Interviewer: The target is a bacterial DUF3574 domain-containing protein, or one domain of it: MRRLAPLFILWAIACSSVLYVREQCDTLYFGTARPDGTSVTDAEWRQFVREVIEPHVPGFTQWAAQGEWKGKSEATHIVQIVHSAREQPPIAQMIAEYKQRFAQESVLHVRSIVWLQVR

The starting design is a 91-residue minibinder: EEELEIDTRRDKEVEVEVNGKKYTIRIKRDGDDVTLSFIDSDGETLFEAFYDEKLVRSFSLALRFPDDDDNLDVYVLIDPDGRVSFRLRSQ

Predicted starting complex, target first:
């Protein structure tokens, strides 16, 4: 009976400090190519993070990546925010502000559940 | 292992079965905005992606969820032509 593992997970959350806690992971993919052919600079990105993300998010991870599509490459800033369902970051607000500041038309947003343990 | 390709240009739900368990892939549209949802048999949403269908570039996701004694690996490719490919694997 392989279906008992979910029940153990639910019970473990109730019983132990080593339990995994289910949380939400929001990942935002901020493309840097602008419609006028310029790019969002590192200085502009740092200012956006300081002014728009940091005030609302006590902790997050970010990294730089390259997006590829049909042989074309675009530098992309990725922001990952892990949070409880009760502590919702203002994702729509952050996306709208990015679009407004940098003339971006869209931002890919992925939300998933994750199981966390802080050791 | 299960593979499928889904047309995202209109609302739909597609069921897929992996290792005896049923999952639902849901496409919901609001104009050009797409919400892609992956839902387990208990009705829990395991992940969602939110994007503009006209503006999205090809993007891959690789996700792993617990599944009894195994893991469910979910590989997703989102394309700009109203196409999403899923590959689902229990290990």
């Amino acid at each position: 009976m392989r279906r008992l593992a979910p029940l153990f997970i639910l019970w473990a959350i109730a019983c132990s400090s080593v339990l995994y806690v289910r949380e939400q992971c929001d990942t935002l993919y901020f493309g840097t190519a602008r419609p006028d052919g310029t790019s969002v600079t590192d200085a502009e990105w740092r200012q956006f993070v300081r002014e728009v993300i940091e005030p609302h998010v006590p902790g997050f991870t970010q990294w730089a990546a390259q997006g590829e599509w049909k042989g074309k490459s675009e530098a992309t800033h990725i922001v990952q925010i892990v949070h409880s369902a009760r502590e919702q970051p203002p994702i729509a607000q952050m996306i709208a502000e990015y679009k407004q500041r940098f003339a971006q038309e869209s931002v890919l947003h992925v939300r998933s559940i994750v199981w966390l343990q802080v050791r | 292992e299960e593979e499928l390709e889904i047309d995202t240009r209109r609302d739909k739900e597609v069921e897929v079965e992996v290792n005896g368990k049923k999952y639902t892939i849901r496409i919901k549209r609001d104009g050009d905005d797409v919400t892609l949802s992956f839902i387990d048999s208990d009705g829990e949403t395991l992940f969602e992606a939110f994007y503009d269908e006209k503006l999205v570039r090809s993007f891959s996701l690789a996700l792993r969820f617990p599944d009894d004694d195994d893991n469910l690996d979910v590989y997703v490719l989102i394309d700009p032509d109203g196409r999403v490919s899923f590959r689902l694997r229990s290990q």

Where do they meet?

Designer: Binder strand 5 pairs with a target strand, making backbone hydrogen bonds to H109, R111 and I113. Binder strand 6 covers target Y29, L108, V110 and W115, and the loop between those strands reaches target W69 and E74. All structures and binding changes here are computed, not measured.

Interviewer: What is the predicted verdict on binder substitution F50L?

Designer: Strongly detrimental. F50, in strand 5, packs against target H109 and pairs with its backbone. With leucine, no reliable complex emerges, leaving the cause unclear.

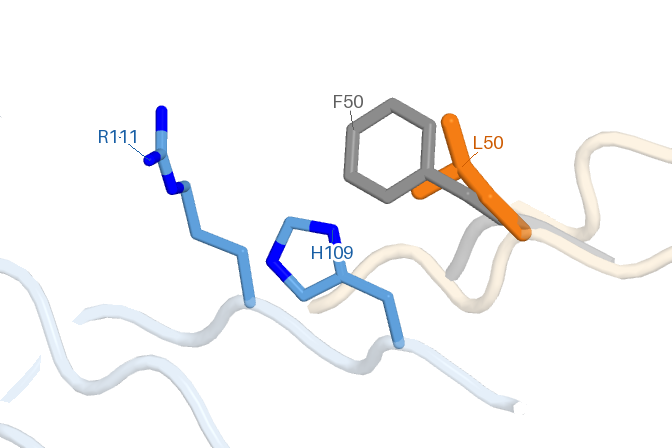
F50L near target H109 and R111, with the old side chain gray, the new one orange and target residues blue. Each close-up shows one of several predicted models, with close polar atoms joined by dashes; a bond that most other predictions lack is treated as absent in the text.

Interviewer: Is V56K predicted to bind more tightly than the running best?

Designer: Yes, more tightly, so it stays. This loop valine has no steady contact, and lysine only grazes target W69 and E105. Binder D52 gains a hydrogen bond to target S106, and binder K54 replaces L55 against target E105, so the benefit may come from the loop resettling.

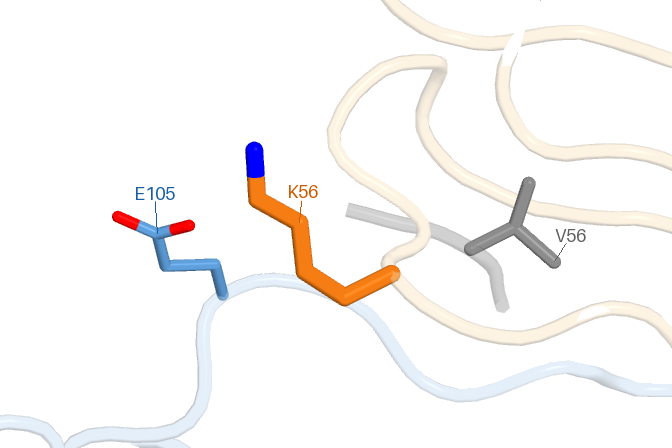
V56K near target E105, with the old binder laid onto the new pose.

Interviewer: Would ordering E48P, K56D and F65Y together give me a better predicted binder?

Designer: No, a far worse one, without a dependable pose. Proline cannot donate a backbone hydrogen bond, which may disrupt position 48's pairing with target R111. But the loop charge also reverses and the ring against target W115 changes, so blame is unassigned.

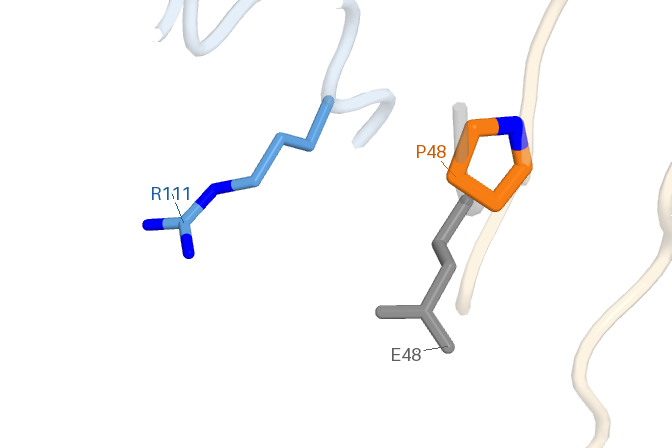
E48P beside target R111.

Interviewer: Does R57F strengthen predicted binding?

Designer: Yes, greatly, and it is kept. The loop arginine packs against target G67 and forms a salt bridge with target E74. Phenylalanine lies across target G67, E68 and E74, while binder K56 takes over the salt bridge and bonds to target A33's backbone. Removing arginine may free that acid for the lysine.

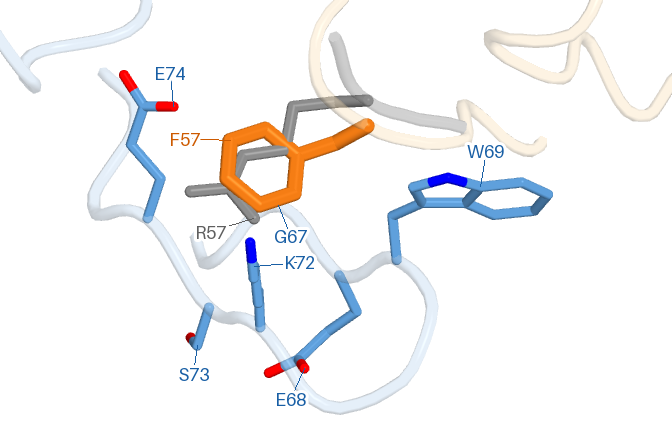
R57F near target G67, E68, W69 and E74.

Interviewer: Do D11S, F50D and D52S make the modelled association less stable?

Designer: No, more stable, and all three carry forward. Position 11 has no steady contact either way. S52 retains the backbone bond to target S106. D50 gives up packing on target H109 and R111 but keeps its backbone pairing. Aspartate may suit those basic neighbors, though no salt bridge appears and no substitution is isolated. Despite the leucine result, the ring is dispensable here.

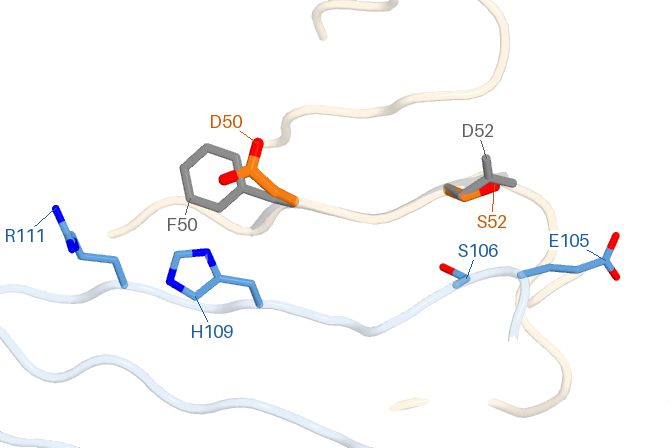
F50D and D52S near target S106, H109 and R111.

Interviewer: With Y51F, K54D and P66S, is predicted binding tighter or looser?

Designer: Much looser. F51 still packs against target L108, but S66 loses proline's contact with target W115. At binder position 54, a salt bridge to target E105 becomes a meeting of negative charges, a plausible contributor.

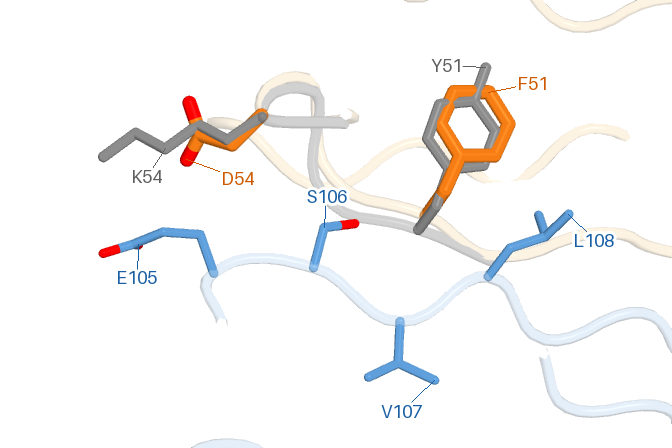
Y51F and K54D near target E105 and L108.

Interviewer: And the predicted verdict on E3D, F59H and P66F?

Designer: Strongly detrimental, with no trustworthy complex. Binder E3 has no steady contact, but F59 covers target Y29 and L108, and P66 meets target W115. Polar histidine may suit its hydrophobic patch poorly, or phenylalanine may crowd the tryptophan.

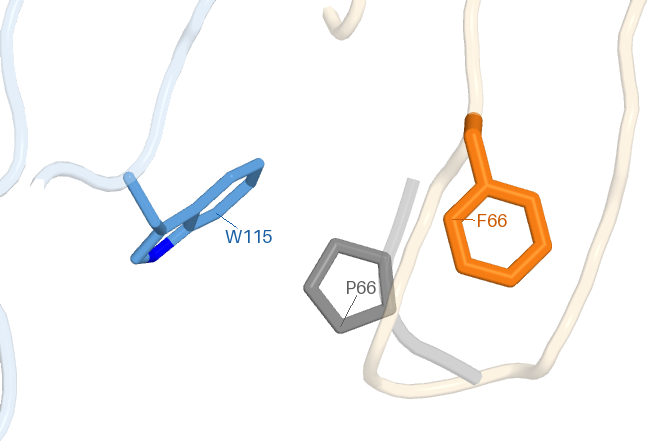
P66F near target W115, with the variant laid onto the earlier pose.

Interviewer: Does a variant with L63E, I78L and P80A bind more tightly in the prediction?

Designer: No, far less tightly. Yet position 63 still brushes target S112, L78 meets target L108, and A80 meets target W69. Binder K56 and F57 lose some packing, but the contacts hardly explain so large a drop.

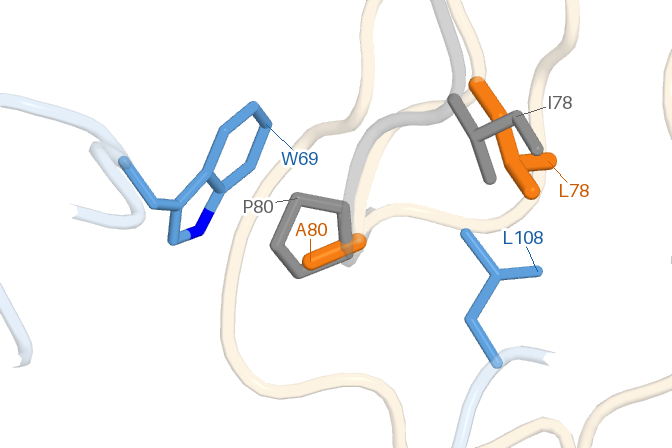
P80A and I78L near target W69 and L108.

Interviewer: Should I expect a better binder from K54R, K56Y and S58Q?

Designer: No, a far worse one. R54 loses the salt bridge to target E105. Y56 rests on target W69, giving up lysine's bonds to target A33, E74 and Q104. Q58 loses the backbone pairing with target E68. The loop's polar network seems to unravel.

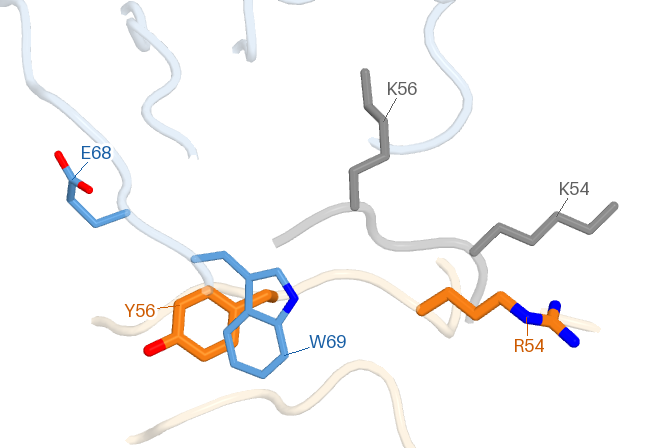
K56Y and K54R near target E68 and W69, with the old binder laid onto the new pose.

Interviewer: Do L55N, I78F and D79E strengthen predicted binding?

Designer: No, it gets much weaker. N55 gains a hydrogen bond to target S106, but binder S52 loses its own. In strand 7, positions 78 and 79 let go of target L108 and W69. The losses apparently outweigh the new bond.

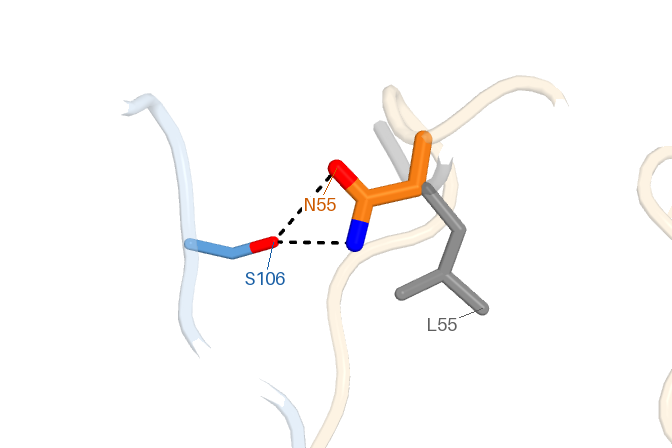
L55N beside target S106.

Interviewer: Does F57N destabilize the modelled association?

Designer: No, stability is about the same, and phenylalanine stays. The ring spans target G31, G67, E68, E74 and T76. Asparagine touches only G67 and E74, hydrogen-bonding to the latter, which perhaps compensates. The earlier gain therefore need not depend on an aromatic ring.

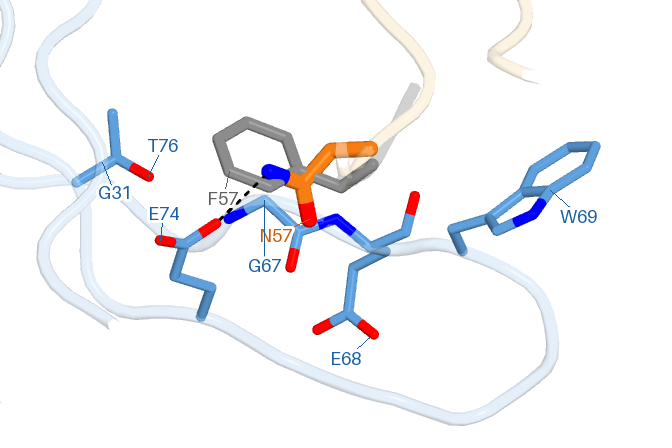
F57N among target G31, G67, E68, E74 and T76.

Interviewer: Is F47G expected to bind more tightly or more loosely?

Designer: Far more loosely. F47 packs against target S112, whereas glycine scarcely reaches target R111 and S112. Besides removing that packing, glycine probably makes the pairing strand too flexible.

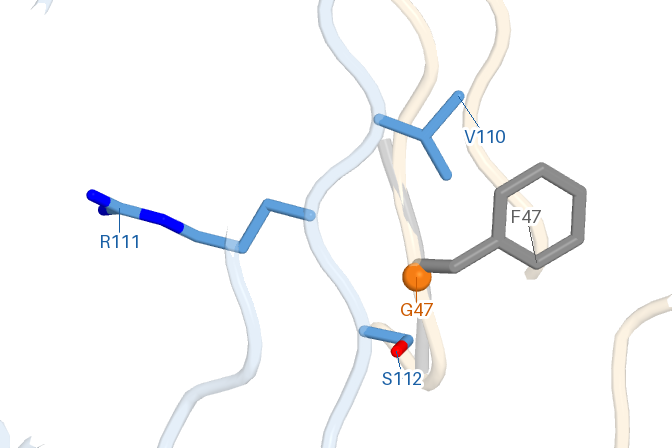
F47G beside target V110, R111 and S112.

Interviewer: What is the predicted verdict on E44S, K56N and F57D?

Designer: Strongly detrimental, and the pose becomes uncertain. Binder E44 and K56 supply salt bridges to target R22 and E74, which neutral replacements cannot form. D57 would also put an acid near target E68 and E74. Any of these could matter.

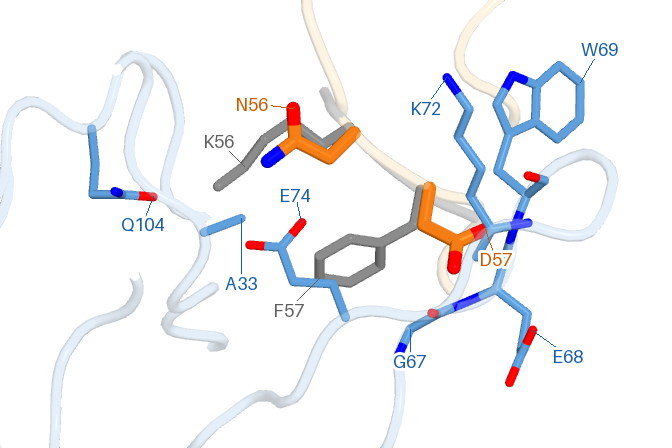
F57D and K56N near target A33, E68, E74 and Q104, with the variant laid onto the earlier pose.

Interviewer: Is A49N predicted to bind more tightly than the running best?

Designer: No, far less tightly, with no credible pose. This strand 5 alanine lightly touches target L108, H109 and V110. A larger, polar side chain may not fit beside that largely hydrophobic stretch.

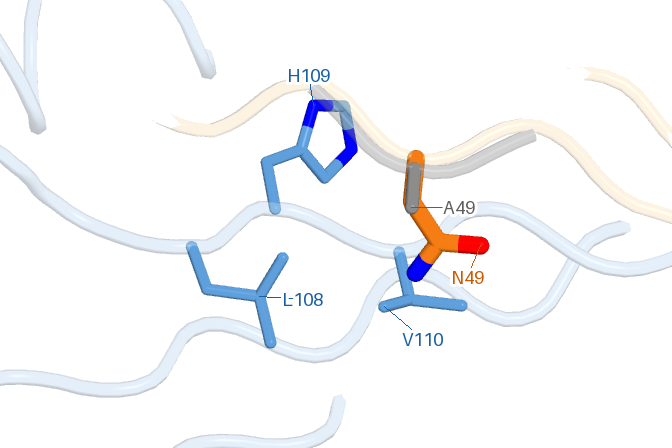
A49N near target L108, H109 and V110, with the variant laid onto the earlier pose.

Interviewer: Would ordering D79F give me a better predicted binder?

Designer: No, an equivalent one, so aspartate stays. Both side chains pack against target W69, and the ring brings no evident advantage.

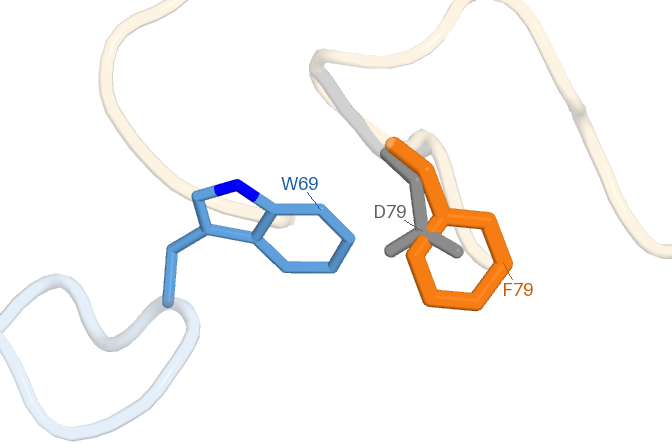
D79F beside target W69.

Interviewer: Do L46M, F59P and L61Y strengthen predicted binding?

Designer: No, it weakens sharply. M46 keeps the backbone pairing with target I113 and adds packing, and Y61 adds a hydrogen bond to target Y29. But P59 loses contact with that tyrosine, and proline may distort strand 6, though its effect is not isolated.

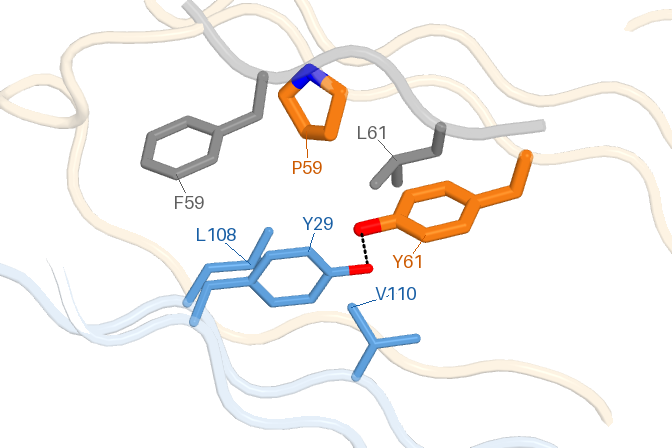
L61Y and F59P near target Y29, L108 and V110.

Interviewer: Which design comes out best?

Designer: The one carrying D11S, F50D, D52S, V56K and R57F, with a confidently modelled interface and far better predicted binding than the start: EEELEIDTRRSKEVEVEVNGKKYTIRIKRDGDDVTLSFIDSDGETLFEADYSEKLKFSFSLALRFPDDDDNLDVYVLIDPDGRVSFRLRSQ

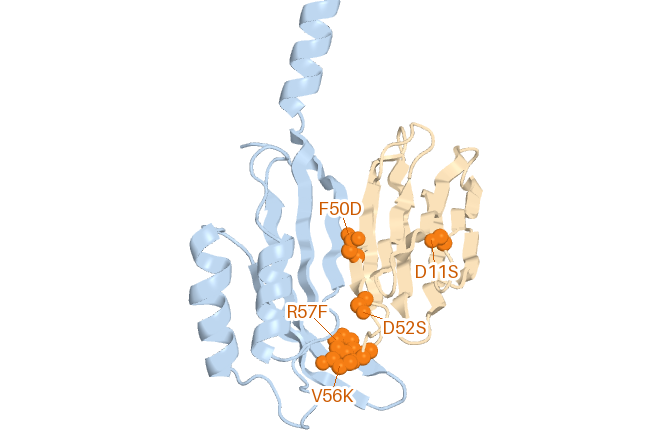
The final complex, with the target pale blue, the binder pale orange and side chains differing from the start as orange spheres.

Interviewer: So what does this target want?

Designer: The predictions favor an intact strand pairing through binder positions 46, 48 and 50, with a bulky side chain at 47 and a small one at 49. They favor hydrophobic cover from binder Y51, F59, L61 and I78 over target Y29, L108 and V110, with P66 against target W115. Binder E44, K54 and K56 complement the charges of target R22, E105 and E74. Position 57 does well with phenylalanine or asparagine, and 79 accepts aspartate or phenylalanine.

They disfavor arginine at 57, leucine at 50, glycine at 47 and asparagine at 49. Prolines within strands 5 and 6 and acids at 54, 56 or 57 also look risky, though that evidence comes only from combined substitutions.